Side chains at the interface of a nanobody and a DUF3558 protein

The target is a DUF3558 domain-containing protein from Plantactinospora sp. KBS50, possibly just one domain of it.

Target sequence: MPVTVSRSGGFAGGAETIAVRADGSWTRKGSGSPRSGSLTAEQRNRLWSLLGDPRLAGEAGTHQRQGCADTYEWTVAAGSTKVDYTECLAPANRPPVAAAVAELVDTATR

Starting nanobody: QVQLVESGGGLVQVGGSLRLSCVVSGSDFDNGIVGWYRQAPGKRREMVADIFFNGNTFYAGSVKGRFTISRDNAKKTSYLQMNNVKPEDTGVYYCRLFAGGPYWGQGTQVTVSS

Backbone model:
């Protein structure tokens, strides 16, 4: 299942978009040079386990708080599910499956 | 406040076994992803094994078949059973919990002697 992970905001205010295709190939576009590659088999298996978690659909929508400044905003989009959240939230208040997807994809495509 | 405390590191002979433990407090352990990472001198920290909240496990290729990750949610503890250890397994082993964001332990040294 394809997934798109986007990050915006932060101190510098830039935006990055990471598109991962069903075959595990990916592109990462943002303020730096565009990059592309393929996930390893282990990375794909970990990602598919997260995307198949039934809790992900229940996390759909926007997770935010007032008073945030200079923090990253994340979007995780898979199928018809879109989860938005701010890093301004304490970890315990972030959507757990979507945050794990964003962390895995961001780390694997660096 | 979230705390992760690793234990069980030490000196082990090539081909031997060692069991690492990670006790977690102050977090929703049951809904987190527990991982074990290691760092050899002069190298980057690398993932060794993960165990997901649903019990699914994932291993780095270099340890697959030799190491086993497990979790005991009642004790808020993860274990890494290291069997048939090799010199390249030497390093500091870190427990990691991902629960909305990452939390790290202080690390425990494993030294494999020939």
């Amino acid at each position: 299942m394809p997934v798109t992970v986007s990050r915006s905001g932060g101190f510098a205010g830039g935006a990055e978009t990471i598109a991962v295709r069903a075959d595990g190939s990916w592109t990462r576009k943002g303020s730096g040079s565009p990059r592309s590659g393929s996930l390893t088999a282990e990375q794909r298996n970990r990602l598919w386990s997260l995307l198949g978690d039934p809790r992900l659909a229940g996390e759909a929508g926007t997770h935010q708080r007032q008073g945030c400044a200079d923090t990253y905003e994340w979007t995780v989009a898979a199928g018809s599910t879109k989860v938005d959240y701010t890093e301004c939230l304490a970890p315990a208040n972030r959507p757990p499956v979507a945050a794990a997807v964003a962390e895995l994809v961001d780390t694997a495509t660096r | 406040q979230v705390q992760l405390v690793e234990s069980g590191g030490g000196l082990v002979q090539v081909g031997g076994s060692l069991r690492l433990s990670c006790v977690v407090s102050g977090s929703d352990f049951d809904n987190g992803i527990v991982g074990w990472y290691r760092q050899a001198p002069g190298k980057r920290r690398e993932m060794v094994a993960d165990i997901f909240f649903n019990g699914n496990t994932f291993y780095a290729g270099s340890v697959k078949g030799r190491f086993t990750i497990s979790r005991d949610n009642a004790k808020k503890t993860s274990y890494l059973q290291m069997n048939n250890v090799k010199p390249e397994d030497t390093g500091v082993y870190y427990c990691r919990l991902f629960a909305g964001g990452p939390y790290w332990g202080q690390g425990t040294q494993v030294t494999v002697s020939s």

The site is mostly helical. On the target it includes N45, R46, S49 and L50, then D53 (in a loop) and R55, and a stretch from P91 to E103 containing the loop residue R94. Numbering is sequential along each chain and follows no antibody scheme.

All structures and outcomes here are computed, not measured. Each candidate is made from, and compared with, the best design so far.

Is D50R/Y103S predicted to strengthen the binder's hold? Binder D50 in CDR2 forms a salt bridge with target R46, and Y103 in CDR3 rests on target P91.

Result: No, predicted binding is far weaker, with no reliable pose. An arginine facing R46 would replace attraction with repulsion, though losing the tyrosine ring may also matter.

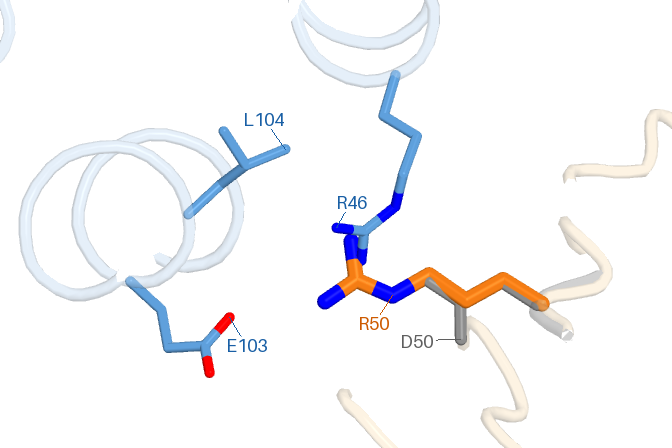
D50R overlaid on the earlier pose near target R46, E103 and L104, with the old side chain gray, the new one orange and the target's residues blue. Throughout, dashed lines are the polar contacts of just the one model drawn; the discussion ignores those that don't recur across predictions.

With F53Y, does predicted binding go down? This CDR2 phenylalanine lies against target L50, D53, R55 and V97.

Result: No, it rises sharply, and F53Y is carried forward. The tyrosine hydrogen-bonds to target D53 and packs against D53 and R55, so its hydroxyl seems to suit this polar edge. Binder F58 and Y59 also pick up contacts with target E42.

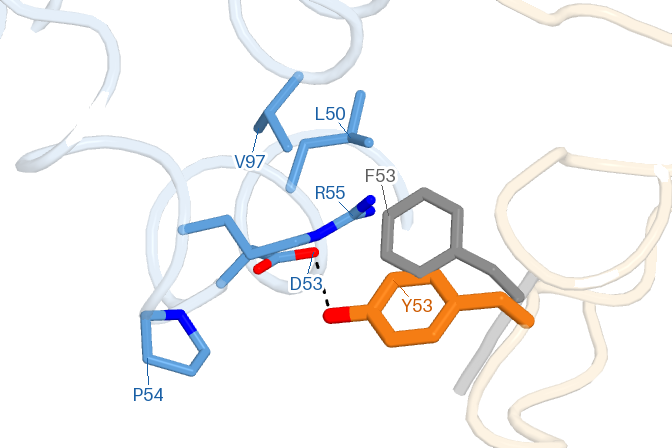
F53Y beside target L50, D53, R55 and V97.

How does F98Y change predicted affinity? Binder F98 in CDR3 covers target A99, A100 and E103.

Result: It lowers it. The ring keeps its neighbors and adds a hydrogen bond to the backbone of target A99. That bond may not repay the cost of taking a hydroxyl out of water.

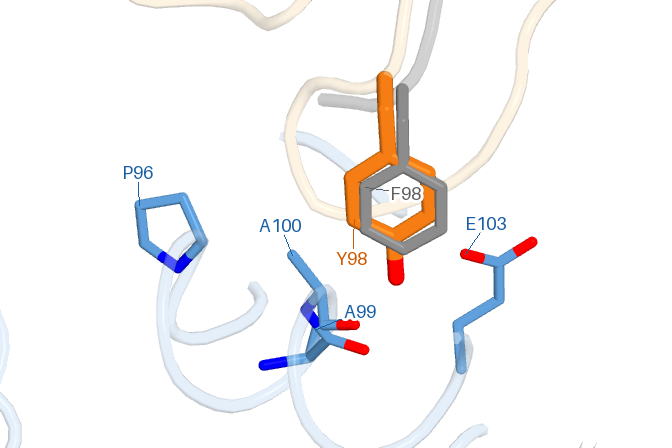
F98Y beside target A99, A100 and E103.

Does F52W/G101W tighten binding in the model? Binder F52 in CDR2 sits on target S49 and L50, while G101 in CDR3 only grazes target P91 and R94.

Result: No, modelled binding is much weaker. W52 reaches target R46 as well and W101 meets P91, but the contacts with E42 disappear. Either bulky ring could be nudging the binder out of place.

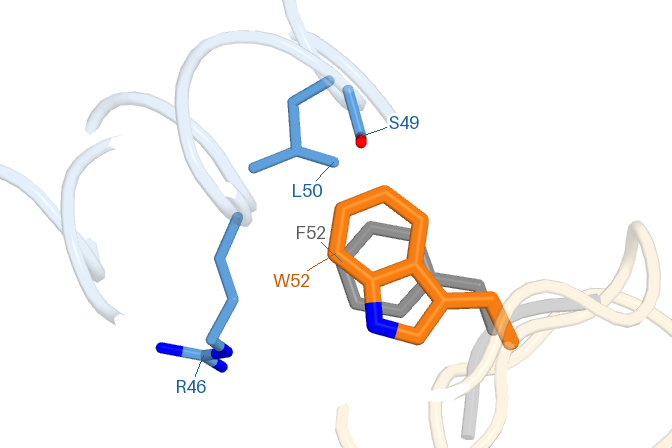
F52W beside target R46, S49 and L50.

If F58Y/G101S goes in, does computed binding drop? Binder F58 in CDR2 spans target E42, N45, R46 and S49, and G101 has little contact.

Result: Yes, it drops. Y58 hydrogen-bonds to target S49 but stops packing against E42 and N45, while S101 touches P91. The pair alone cannot show which substitution is responsible.

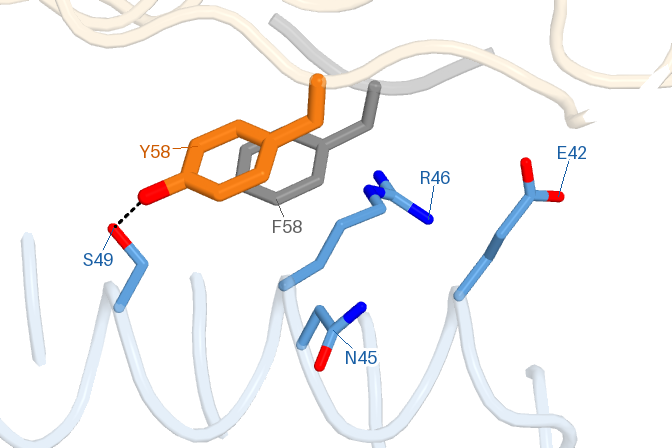
F58Y beside target E42, N45, R46 and S49.

What does F58P/F98M do to expected affinity? These binder rings cover the target's R46 and A100 patches, respectively.

Result: It falls steeply, and no pose can be trusted. Both patches lose a flat aromatic face, and proline may also distort the binder's backbone.

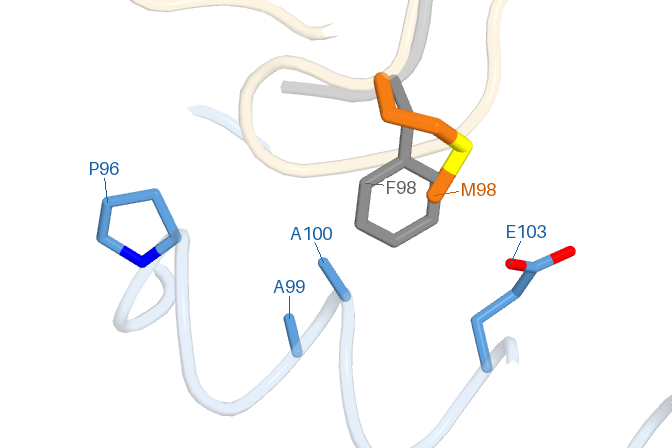
F98M overlaid on the earlier pose near target A99, A100 and E103.

Is D50T/F58L expected to strengthen binding? Both binder residues meet target R46, D50 through its charge and F58 through its ring.

Result: No, predicted binding is far weaker and the binder's placement is uncertain. Threonine cannot form the salt bridge and leucine offers a smaller surface, so R46 probably loses support from both.

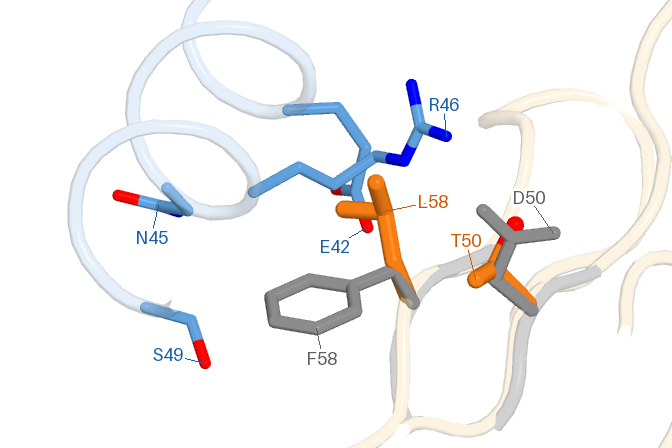
D50T/F58L overlaid on the earlier pose near target N45, R46 and S49.

With F58Y alone, does predicted binding go down? The original ring lies along the target from E42 to S49.

Result: Yes, by a large margin. Y58 still packs against target E42, N45 and R46 and hydrogen-bonds to S49, so the contacts do not explain the loss. The milder drop with F58Y/G101S suggests that S101 offsets some of it.

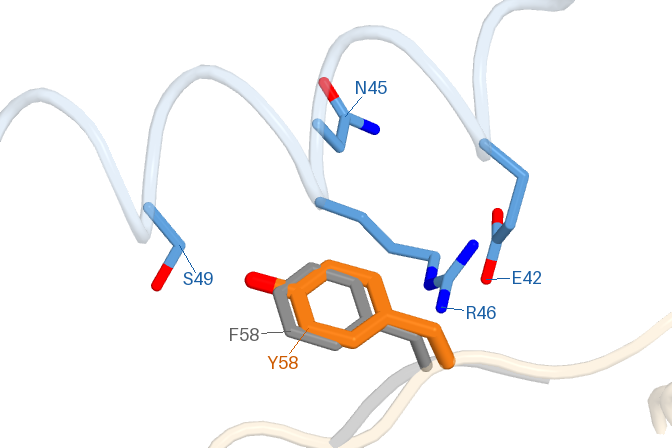
F58Y beside target E42, N45, R46 and S49.

How does F58D/A99V change computed affinity? Binder F58 covers the target's R46 patch, and A99 in CDR3 brushes target P91 and A92.

Result: It lowers it greatly, leaving no dependable pose. Aspartate gives up the ring and brings a negative charge near target E42, a plausible cause, although valine may contribute.

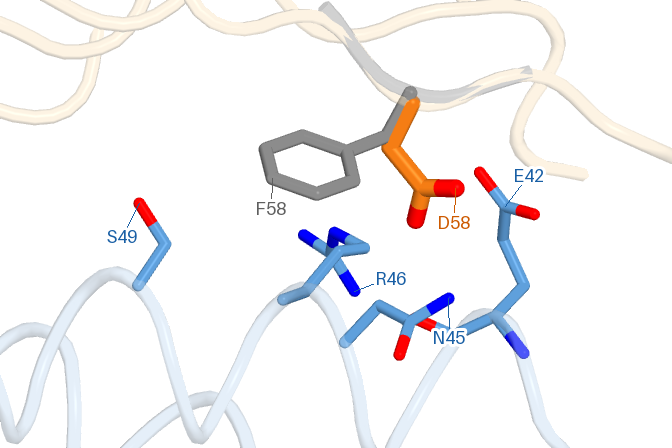
F58D overlaid on the earlier pose near target E42, N45, R46 and S49.

Does G32A/Y53M strengthen the predicted hold? Binder G32 in CDR1 has no lasting target contact, while Y53 hydrogen-bonds to target D53 and leans on R55.

Result: Yes, predicted binding improves, and both substitutions are kept. M53 packs against target L50, R55 and V97, with a backbone hydrogen bond to R55. In CDR1, A32 makes no steady contact, but binder D30 and N31 now hydrogen-bond to R55, and N31 touches target P96. The E42 contacts go, as does a close approach between the like charges of binder R96 and target R46. Flexible methionine may let the loops settle closer, and alanine may steady CDR1.

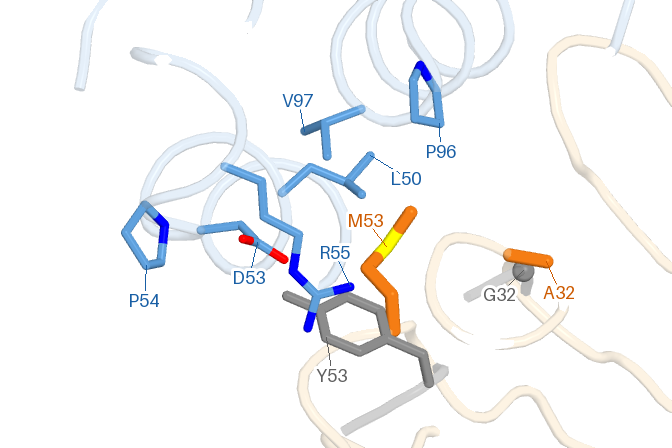
G32A/Y53M with target L50, R55, P96 and V97.

If Y59R/G101R is introduced, does modelled binding fall? Binder Y59 in CDR2 hardly reaches target E42, and G101 skims target P91 and R94.

Result: Yes, it falls a long way, and no convincing pose remains. An arginine at 101 would put bulk and positive charge near target R94, but the effect of R59 cannot be separated out.

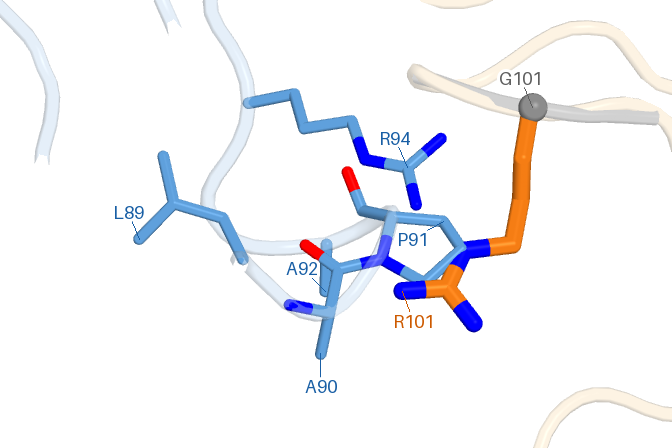
G101R overlaid on the earlier pose near target P91, A92 and R94.

How does F58Y/Y59F affect predicted affinity? Binder F58 now rests on target N45, R46 and S49, with Y59 at the fringe near E42.

Result: It lowers it sharply, with no reliable pose. This agrees with the earlier Y58 candidates, though Y59F is not tested alone.

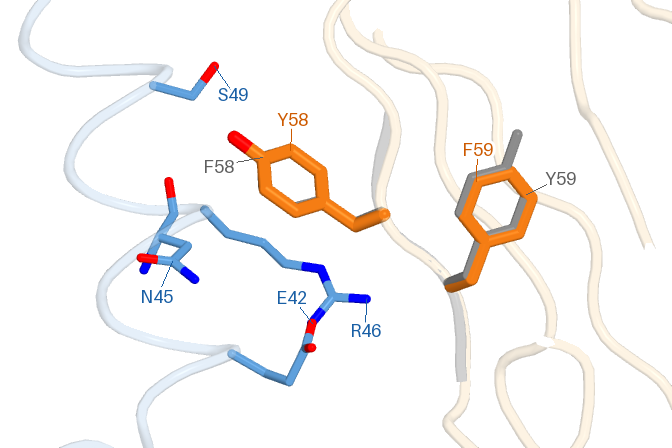
F58Y/Y59F overlaid on the earlier pose near target E42, N45, R46 and S49.

Is M53F predicted to strengthen binding? Binder M53 nestles among target L50, R55 and V97.

Result: No, predicted binding gets much weaker. The ring touches those residues and target D53, but the backbone hydrogen bonds from binder positions 53 and 30 to R55 are lost. With A32 present, methionine is favored over phenylalanine, perhaps because it bends to fit.

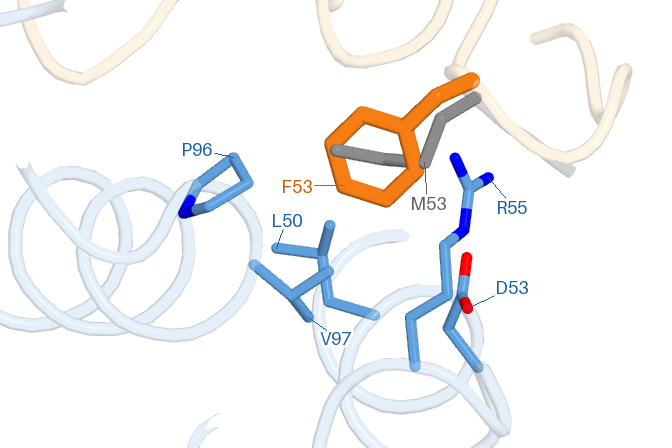
M53F beside target L50, D53, R55 and V97.

With M53E/G100M, does expected binding go down? Binder M53 lies on target L50, R55 and V97, and the backbone of G100 in CDR3 hydrogen-bonds to target R94.

Result: Yes, steeply, and the model finds no settled pose. Glutamate would bring charge into a partly nonpolar spot near target D53, and a side chain at 100 could hinder the backbone's approach to R94.

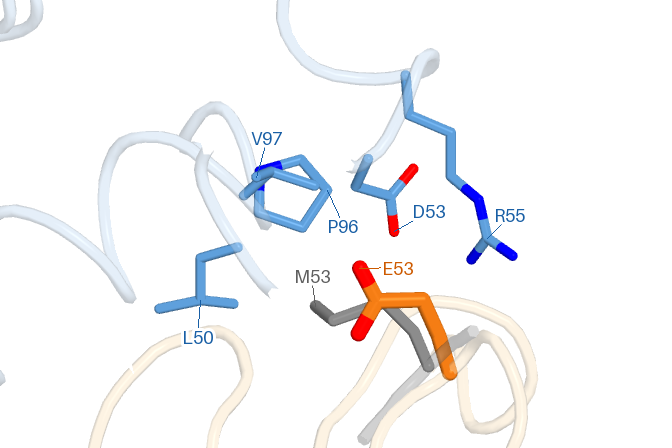
M53E overlaid on the earlier pose near target L50, D53, R55 and V97.

How does N56S/G101A change predicted affinity? Binder N56 in CDR2 hydrogen-bonds to target S49, and G101 only skirts target P91 and R94.

Result: It raises it, and both substitutions are carried forward. S56 preserves the bond to S49 and A101 packs against P91, although binder D30 loses its bond to target R55. Small side chains may fit these spots without crowding, but neither can take the credit alone.

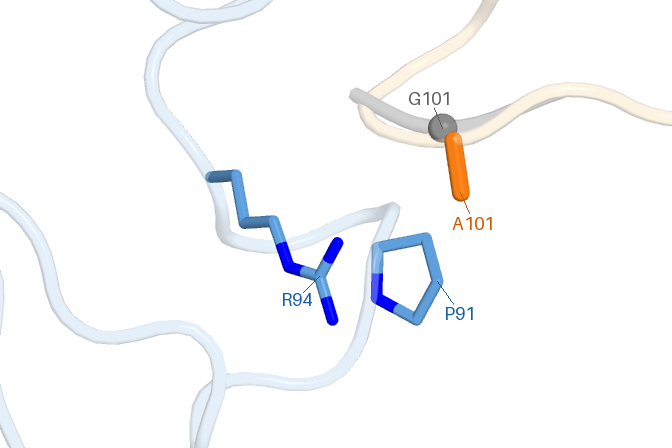
G101A beside target P91 and R94.

Does I33M/R96Q improve computed binding? Binder I33 in CDR1 lightly touches target L50 and A100, and R96 in CDR3 forms a salt bridge with target E103.

Result: No, computed binding is far weaker and the pose is unresolved. Neutral glutamine cannot keep the salt bridge, a likely reason, though M33 may share the blame.

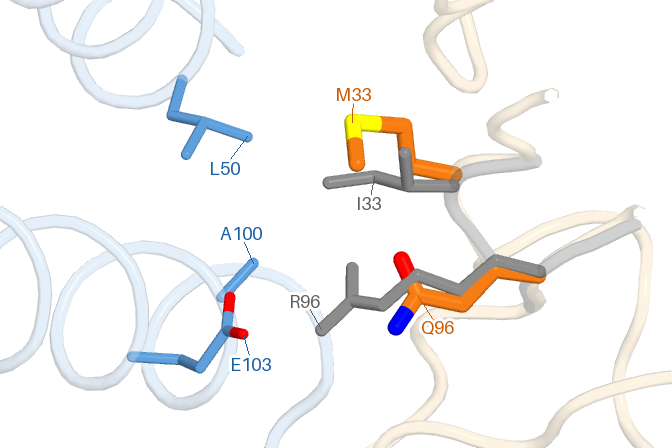
I33M/R96Q overlaid on the earlier pose near target L50, A100 and E103.

If D30E/A99F goes in, does predicted binding drop? Binder D30 in CDR1 is now marginally in touch with target R55, as A99 is with target P91 and A92.

Result: Yes, it drops. E30 still just grazes R55, while F99 packs against target A92 and P96. The contacts give no clear reason for the decline.

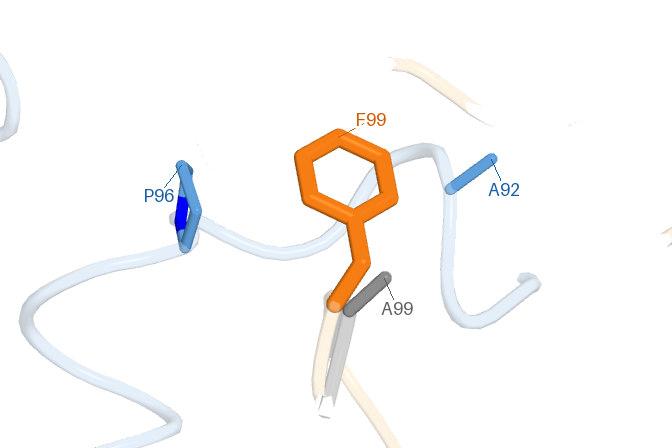
A99F beside target A92 and P96.

What does N54D/S56R do to modelled affinity? Both CDR2 residues hydrogen-bond to target S49, with N54 also reaching its backbone.

Result: It lowers it greatly. D54 sits near the like charge of target D53, and R56 scarcely meets S49. Lost hydrogen bonds and repulsion probably both contribute.

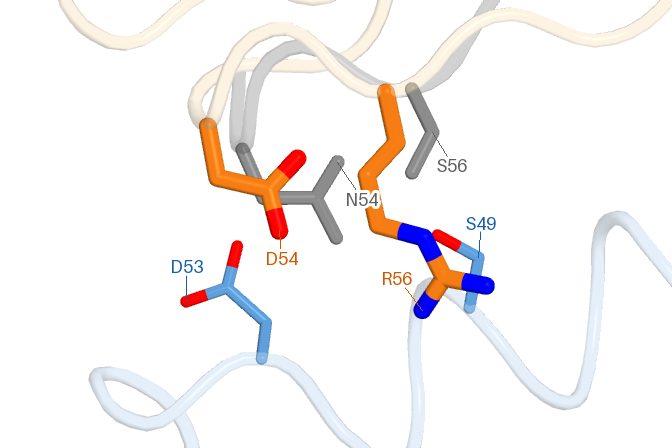
N54D/S56R beside target S49 and D53.

The best design overall carries G32A/F53M/N56S/G101A. It has a confidently modelled interface and is predicted to bind far better than the start.

Final nanobody: QVQLVESGGGLVQVGGSLRLSCVVSGSDFDNAIVGWYRQAPGKRREMVADIFMNGSTFYAGSVKGRFTISRDNAKKTSYLQMNNVKPEDTGVYYCRLFAGAPYWGQGTQVTVSS

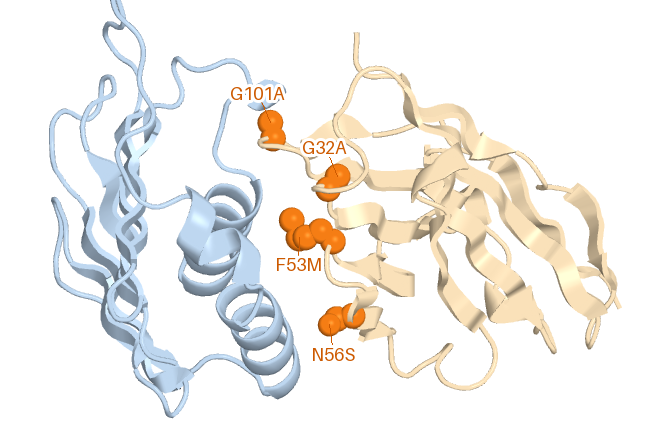
The final complex, with the target pale blue, the binder pale orange and side chains that differ from the start as orange spheres.

The predictions favor a binder that matches the target's charges, with D50 against target R46 and R96 against target E103. They favor phenylalanine at binder positions 52, 58 and 98 to cover the helices, and small, neutral polar residues at 54 and 56 to hydrogen-bond with target S49. Near target R55 and V97, they favor methionine at 53, alongside A32 and a hydrogen bond from N31. By target P91 and R94, the preferred CDR3 has glycine at 100, alanine at 101 and tyrosine at 103. Many of these preferences rest on paired substitutions and are therefore tentative.

The predictions argue against tyrosine at 58 or 98, even where it adds a hydrogen bond. Candidates that break a salt bridge, bring like charges together or add bulk at 99 to 101 also fare worse, so on this target the fit of a side chain appears to matter more than extra contact.